Nanobody variants against a BrnT family toxin

The target is a bacterial BrnT family toxin: MEFEWDPARSETTYQTRGFDFAYASRIFDTALVVAEDTRADHGEIRMKAIGQIGSDVLVVIYTLRGDAIRIIPARRANKKERAQWLSRA

The starting binder is a nanobody: QVQLQESGGGLVQAGGSLRLSCAASGRTFLLAAMGWFRQAPGKEREFVATINLFAGKTYYTDSVKGRFTISRDNAKNTVYLQMNSLKPDDTAVYYCAASSVYTPNQYDENYYDYWGQGTQVTVSS

Modelled complex:
């Protein structure tokens, strides 16, 4: 699969959170949990992936575009998400 | 939410080959991994192979390494198990399985939420 994203959002994430989407995309090649993201009506199906790179437990919101993964935002997992991740991995 | 349908099982001579298919339908965007398990008569169901649906990384149980190949066609939501150099010990019902979880130790059937009905593979000597 290929990755795609808005370069401006990736750069903003780097400046504000200390990682870019290229870094976050690495969770898709490691242990991973996916679920539908139901927090807002986006007019398309959005997915939430949780994975870990080193000590970073990351959350990536994405859509599937044919054989591509479009990353929308990426952030560190919150306390609940981190606890859920650690109990499964 | 997700349905799995296996096909391609049958009777084959030892040393022969078969290709199993598993078509996923329904809400297939929930899936992160798919794999194959098998159950021989009188035995517990055992892990055969798994594939990560994003990166395509594969894992196999030791007894099938070098003989079996798992692959995927994401456009068709289908995974395949190419089984070569078949042995009588490979005789079993083969089950397709799928999960929203991918992990390096994906051999535990409890990680899989969705299962097919199974397809019989019989290897005669």
């Amino acid at each position: 699969m290929e990755f795609e994203w808005d370069p401006a959002r990736s750069e903003t994430t780097y400046q504000t959170r200390g990682f870019d989407f290229a870094y976050a995309s690495r969770i898709f090649d490691t242990a991973l949990v996916v679920a539908e993201d139901t927090r807002a009506d986006h007019g398309e199906i959005r997915m939430k992936a949780i994975g870990q790179i080193g000590s970073d437990v990351l959350v990536v919101i994405y859509t599937l575009r044919g054989d591509a993964i479009r990353i929308i935002p990426a952030r560190r997992a919150n306390k609940k998400e981190r606890a859920q991740w650690l109990s499964r991995a | 939410q997700v349905q799995l349908q296996e096909s391609g099982g049958g009777l084959v001579q030892a040393g022969g080959s078969l290709r199993l298919s598993c078509a996923a339908s329904g809400r297939t965007f929930l899936l992160a991994a798919m794999g194959w398990f098998r159950q021989a008569p009188g035995k517990e169901r055992e892990f055969v192979a798994t594939i990560n649906l994003f990166a395509g990384k594969t894992y196999y149980t030791d007894s099938v390494k070098g003989r079996f190949t798992i692959s995927r066609d994401n456009a068709k939501n289908t995974v395949y198990l190419q089984m070569n150099s078949l042995k009588p010990d490979d005789t079993a019902v083969y089950y397709c399985a799928a999960s929203s979880v991918y992990t390096p130790n994906q051999y535990d059937e409890n990680y899989y939420d969705y299962w097919g009905q199974g397809t019989q593979v019989t290897v005669s000597s």

The site centres on a target strand running from Leu32 to Glu36. The binder's CDR3 pairs with it, making backbone hydrogen bonds from Ser100 to target Val34 and from Tyr102 to target Leu32. In CDR2, Phe54 rests among target Phe28, Leu32, Val34, Tyr62 and Ile69, while Ala55 and Lys57 lie against target Asp29. In CDR1, Arg27 forms a salt bridge with target Glu36, and Phe29 covers target Ile45 and Met47.

All structures and effects on binding here are computed predictions, not measurements. Numbering is sequential along each chain. Swaps are always in the binder, and each variant is compared with the parent sequence, the best design so far.

The first variant, Leu30 to Arg with Phe54 to Leu, gives a large loss in predicted affinity. It has no reliable modelled position on the target. Leu30 only grazed the surface, whereas Phe54 filled a hydrophobic pocket, so losing the ring is the likelier cause, though the swaps are not separated. The parent stays.

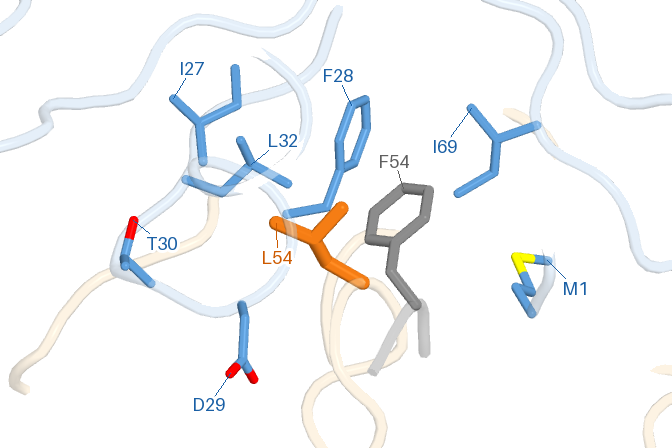
Phe54 to Leu, overlaid on the earlier design's pose near target Phe28, Leu32 and Ile69, with the old side chain gray, the new one orange and target residues blue. Each close-up shows one of several predicted models, with close polar atoms joined by dashes; the description keeps to bonds found in a majority of the models.

Phe29 to Arg with Ser100 to Pro renders the binder more potent in the prediction. Arg29 still lies on target Ile45 and Met47 and adds a salt bridge to Glu36, suiting a greasy patch beside an acid. Pro100 keeps the backbone bond to target Val34 and may stiffen the loop. Binder Leu30 also settles against target Ala35 and Glu36. Either swap could be responsible, and both enter the parent sequence.

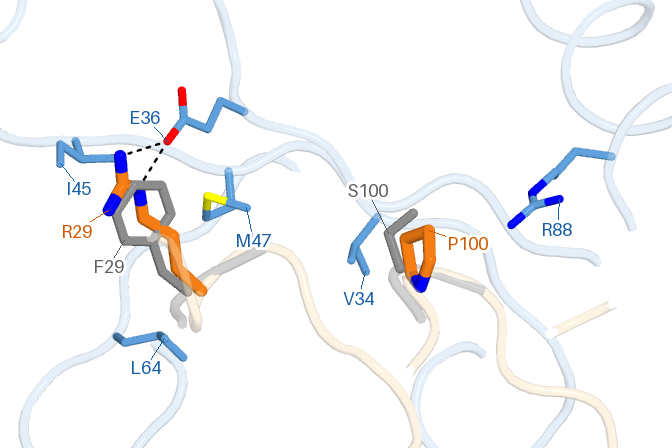
Phe29 to Arg and Ser100 to Pro, with target Val34, Glu36, Ile45 and Met47.

With Arg27 to Lys, Arg29 to His, Leu30 to Ile and Asn52 to Phe, the binder is expected to hold far more loosely. Lys27 keeps the salt bridge to target Glu36, but His29 offers that acid a hydrogen bond in place of a charge pair. Ile30 shifts from target Ala35 and Glu36 to Met47. Phe52 cannot make the asparagine's hydrogen bond to the backbone of target Phe28, and its bulk may be what displaces binder Ala55 and Lys57 from target Asp29. None is kept.

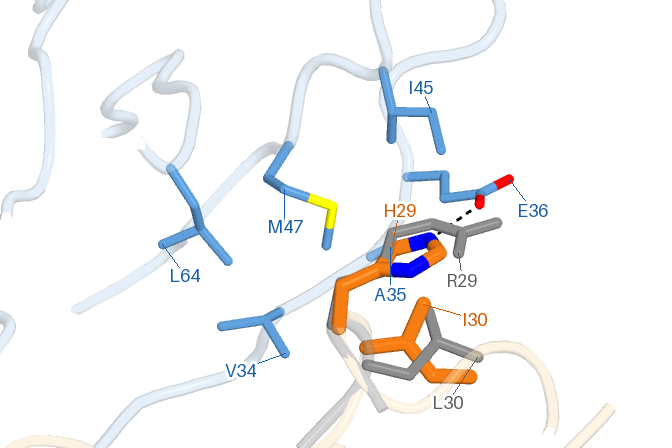
Arg29 to His and Leu30 to Ile, with target Ala35, Glu36, Ile45 and Met47.

A binder with Arg29 to Ser, Lys57 to Gly, Asn105 to Arg and Glu109 to Leu is a weaker predicted hit than its parent. Ser29 reaches only target Met47, giving up Ile45 and the Glu36 salt bridge, and Gly57 leaves target Asp29. Positions 105 and 109 make no lasting contact before or after. The shortened residue 29 is a plausible culprit, and the parent stands.

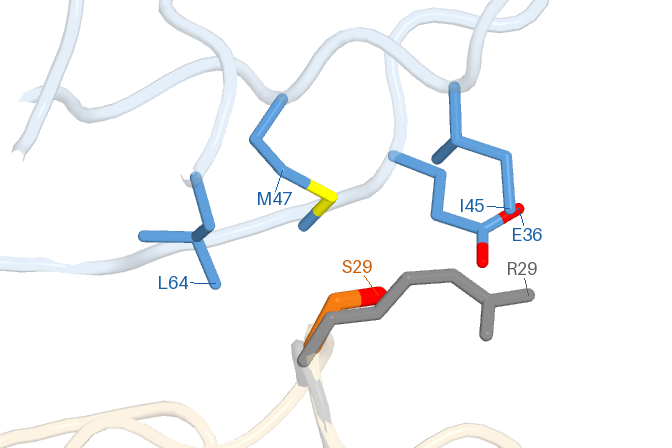
Arg29 to Ser, with target Glu36, Ile45 and Met47.

Arg29 to Thr with Leu30 to Ile brings a large drop in computed affinity and is set aside. Like serine, Thr29 touches target Met47 but misses Ile45 and Glu36. Ile30 trades target Ala35 for Met47, and binder Ala32 comes off target Val34. Again, a short residue 29 seems unable to span the patch.

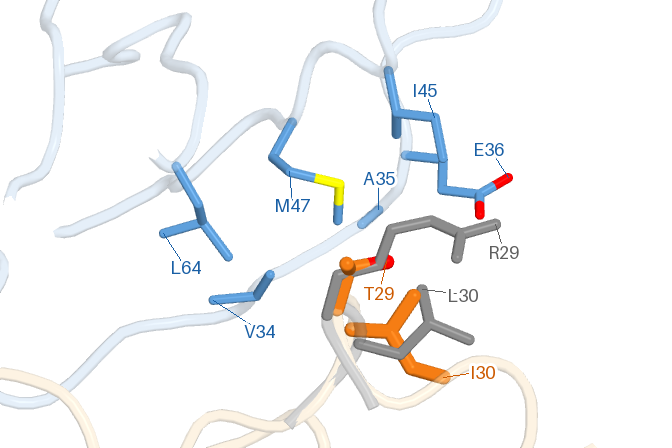
Arg29 to Thr and Leu30 to Ile, with target Ala35, Glu36, Ile45 and Met47.

Leu31 to Ile, Phe54 to Met, Tyr102 to Trp and Pro104 to Val together make the modelled binder much less potent. Met54 retains target Met1, Phe28 and Tyr62 but loses Leu32, Val34 and Ile69, suggesting that a flexible chain fills the pocket less well than a ring. Trp102 keeps the backbone bond but not the packing against target Thr30 and Leu32. Positions 31 and 104 were marginal contacts already. The parent is unchanged.

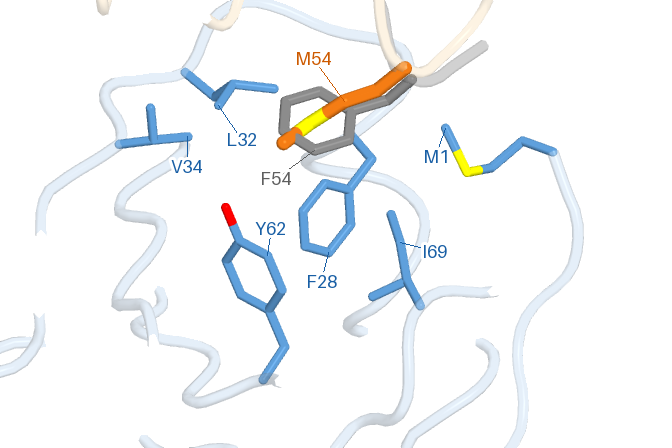
Phe54 to Met, with target Phe28, Leu32, Val34, Tyr62 and Ile69.

With Arg29 to Glu, Ser99 to Gly, Tyr102 to Asn and Asp113 to Ala, binding is predicted to be far looser. Glu29 still covers target Ile45 and Met47, but puts a negative charge near Glu36 where there was a salt bridge. Asn102 retains only its backbone bond. Ala113 loses a salt bridge to target Arg88, which Ser99 had only brushed. The blame cannot be divided, and all are dropped.

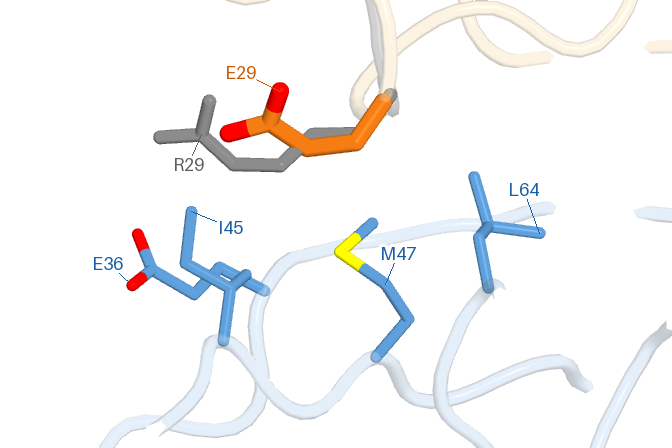
Arg29 to Glu, with target Glu36, Ile45 and Met47.

The variant with Arg29 to Tyr and Ala55 to Met is a stronger predicted hit. Tyr29 covers target Ile45 and Met47 without the salt bridge, so a positive charge here appears dispensable. Met55 extends beyond target Asp29 onto Phe3 and Phe28, aromatic surface that alanine did not reach, and binder Phe54 gains a backbone hydrogen bond to target Met1. The added burial plausibly helps, though neither swap is tested alone. This becomes the parent sequence.

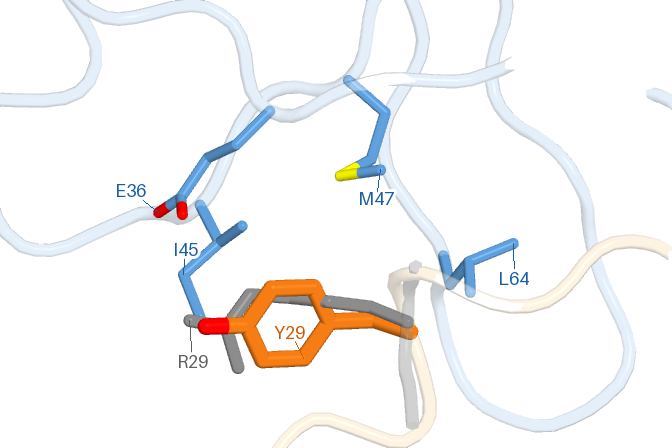
Arg29 to Tyr, with target Glu36, Ile45 and Met47.

Pro100 to Ile with Tyr102 to Val causes a steep loss in predicted affinity and is not kept. Both backbone bonds to the target strand survive, but Val102 touches target Ala31 instead of Thr30, and binder Val101 and Asp113 lose hold of target Arg88. Strand pairing alone is apparently not enough.

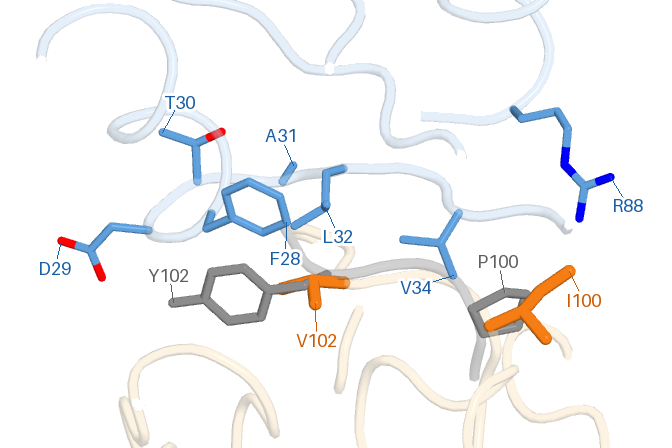
Tyr102 to Val and Pro100 to Ile, with target Thr30, Ala31, Leu32 and Val34.

Phe54 to Met with Pro100 to Gly leaves the binder much less potent in the model. Met54 again misses target Leu32, Val34 and Ile69, and the backbone bond to Met1 goes too. Gly100 still bonds to target Val34 but probably loosens the loop. The parent stays.

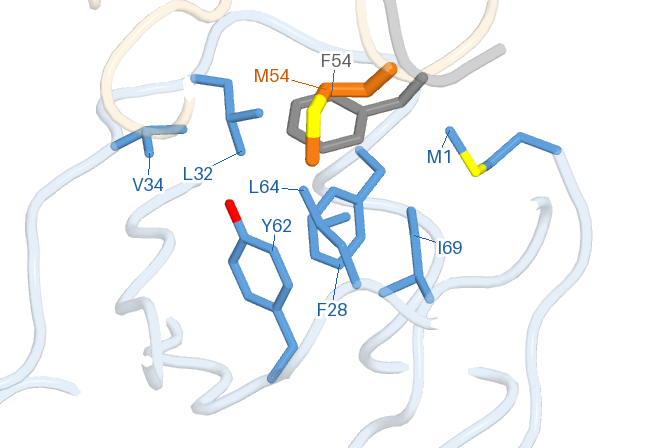
Phe54 to Met, with target Met1, Phe28, Leu32, Val34, Tyr62 and Ile69.

With Phe54 to Tyr, Pro100 to Asn, Tyr102 to Lys and Asp113 to Ala, the expected grip is far looser. No dependable complex emerges, so there are no new contacts to read. A hydroxyl may sit poorly in the hydrophobic pocket, but CDR3 is heavily altered as well. Nothing carries forward.

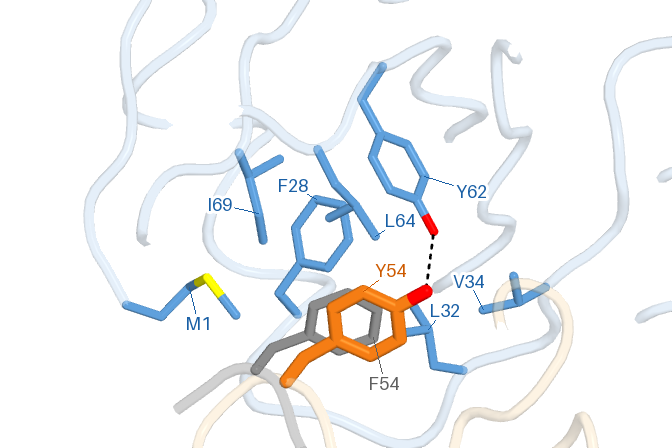
Phe54 to Tyr, with target Phe28, Leu32, Val34, Tyr62 and Ile69.

A binder carrying Leu30 to Ser and Met55 to Arg is a weaker hit by prediction. Arg55 keeps methionine's packing and adds a salt bridge to target Asp29 and a hydrogen bond to the backbone of Ser25, so its own contacts do not explain the result. Ser30 loses leucine's contact with target Glu36, and CDR3 comes away from target Arg88. The parent is retained.

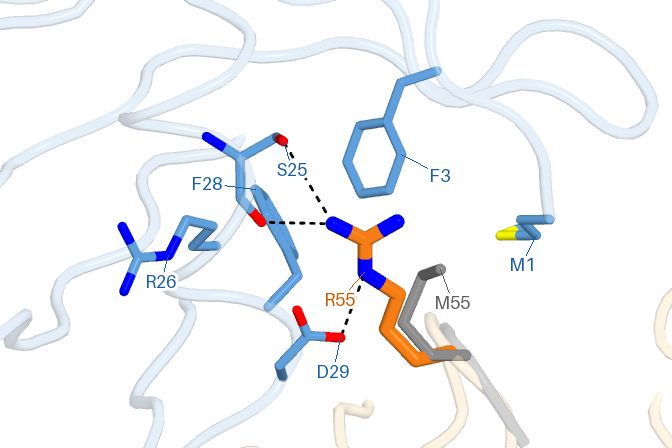
Met55 to Arg, with target Phe3, Ser25, Phe28 and Asp29.

Ser99 to Met with Pro100 to Glu produces a large fall in computed affinity and is discarded. Ser99 only skimmed target Arg88, while Pro100 paired with Val34. The variant's placement is too uncertain to interpret, though two longer side chains might disturb this end of the pairing.

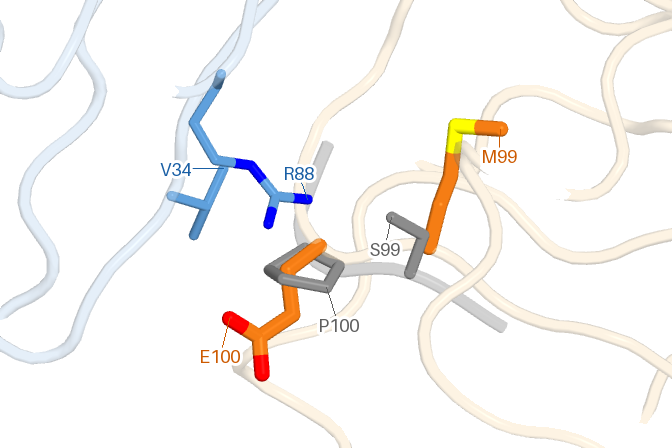
Pro100 to Glu and Ser99 to Met, with target Val34 and Arg88.

Ala32 to Ser with Asp113 to Tyr lowers the binder's predicted potency. Ser32 sits closer against target Val34, bringing a polar group to a hydrophobic surface. Tyr113 gives up the salt bridge to target Arg88, and binder Val101 leaves that residue too. Either swap could be the cost, and neither is kept.

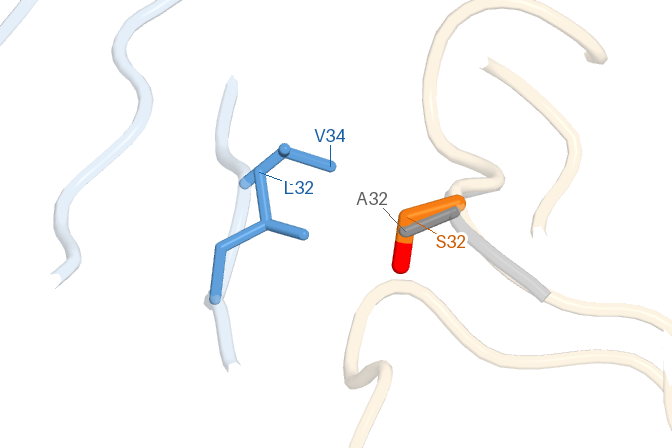
Ala32 to Ser, with target Leu32 and Val34.

With Met55 to Val and Pro100 to Tyr, the binder is modelled as holding more loosely. Val55 touches target Phe28 and Asp29 but falls short of Phe3. Tyr100 keeps the backbone bond and adds contact with target Val33, while binder Tyr29 and Lys57 gain polar links to target Glu36 and Asp29. These additions may not repay the lost reach and rigidity. The parent stands.

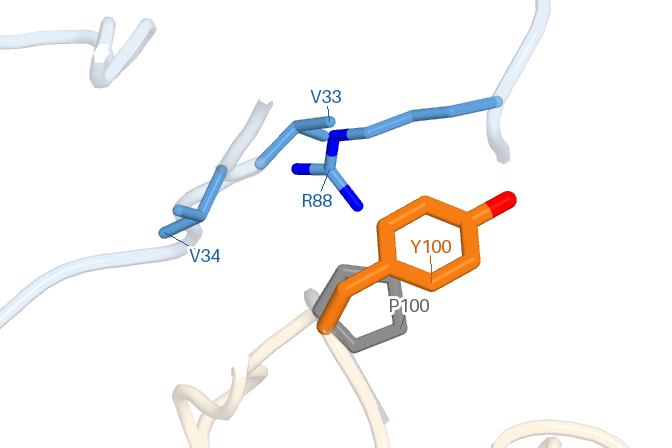
Pro100 to Tyr, with target Val33, Val34 and Arg88.

The variant with Met34 to Ala, Lys57 to Gly, Asn105 to Glu and Tyr111 to Glu is a stronger predicted hit. None of the new residues holds a contact with the target. Previously, Lys57 just grazed target Asp29, and Tyr111 target Arg88 and Ala89. Binder Pro104 regains target Ala31, but other contacts disappear, including the salt bridge from Asp113 to target Arg88. The contacts do not explain this gain. All four swaps join the parent sequence.

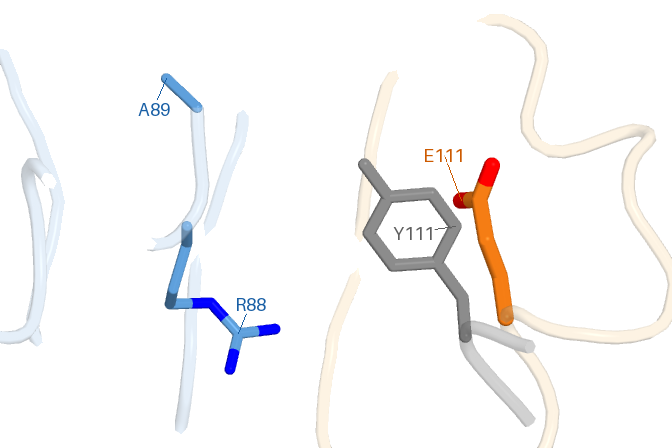
Tyr111 to Glu, with target Arg88 and Ala89.

Leu30 to Tyr, Val101 to Pro, Tyr102 to His and Thr103 to Ala give a large predicted loss in affinity, with no trustworthy complex. In the parent, Leu30 touches target Ala35, Val101 lies on Val33, Tyr102 pairs with Leu32, and Thr103 brushes Ala31. Proline in the middle of that paired stretch could distort it, though the other swaps may contribute. The parent stays.

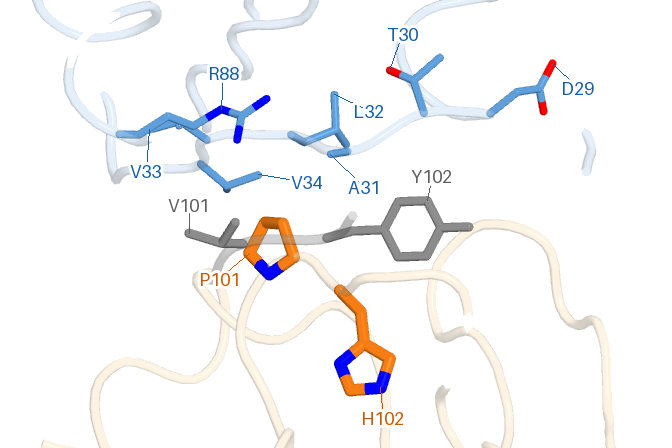
Tyr102 to His and Val101 to Pro, with target Thr30, Leu32, Val33 and Val34.

The best design carries Tyr29, Ala34, Met55, Gly57, Pro100, Glu105 and Glu111. Its interface is modelled with confidence, and it is predicted to bind far better than the starting nanobody: QVQLQESGGGLVQAGGSLRLSCAASGRTYLLAAAGWFRQAPGKEREFVATINLFMGGTYYTDSVKGRFTISRDNAKNTVYLQMNSLKPDDTAVYYCAASPVYTPEQYDENEYDYWGQGTQVTVSS

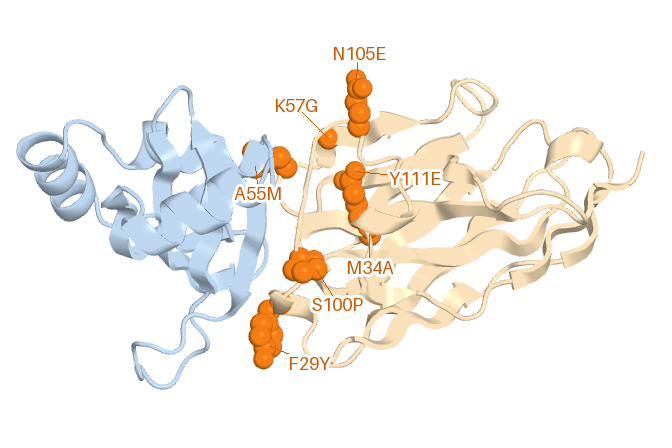
The final complex, with the target pale blue, the binder pale orange and side chains that differ from the start as orange spheres.

The predictions favor a binder that pairs with the target's Leu32 to Val34 strand and covers the hydrophobic surfaces around it. In CDR3, that means Pro100, Val101 and Tyr102. In CDR2, it means Phe54 in the pocket, a long nonpolar Met55 reaching target Phe3, and Asn52 bonding to the backbone of target Phe28. In CDR1, it means a large residue 29, tyrosine or arginine, across target Ile45 and Met47, with Leu30 beside it and Arg27 paired with target Glu36.

They disfavor short or acidic residues at 29, and every variant that replaced Leu30, Phe54, Pro100 or Tyr102 fared worse. Because swaps always came in groups, these preferences are inferences. Extra salt bridges are a poor guide, since the best design does without those from binder positions 29 and 113, and predicted gains here more often go with preserved packing.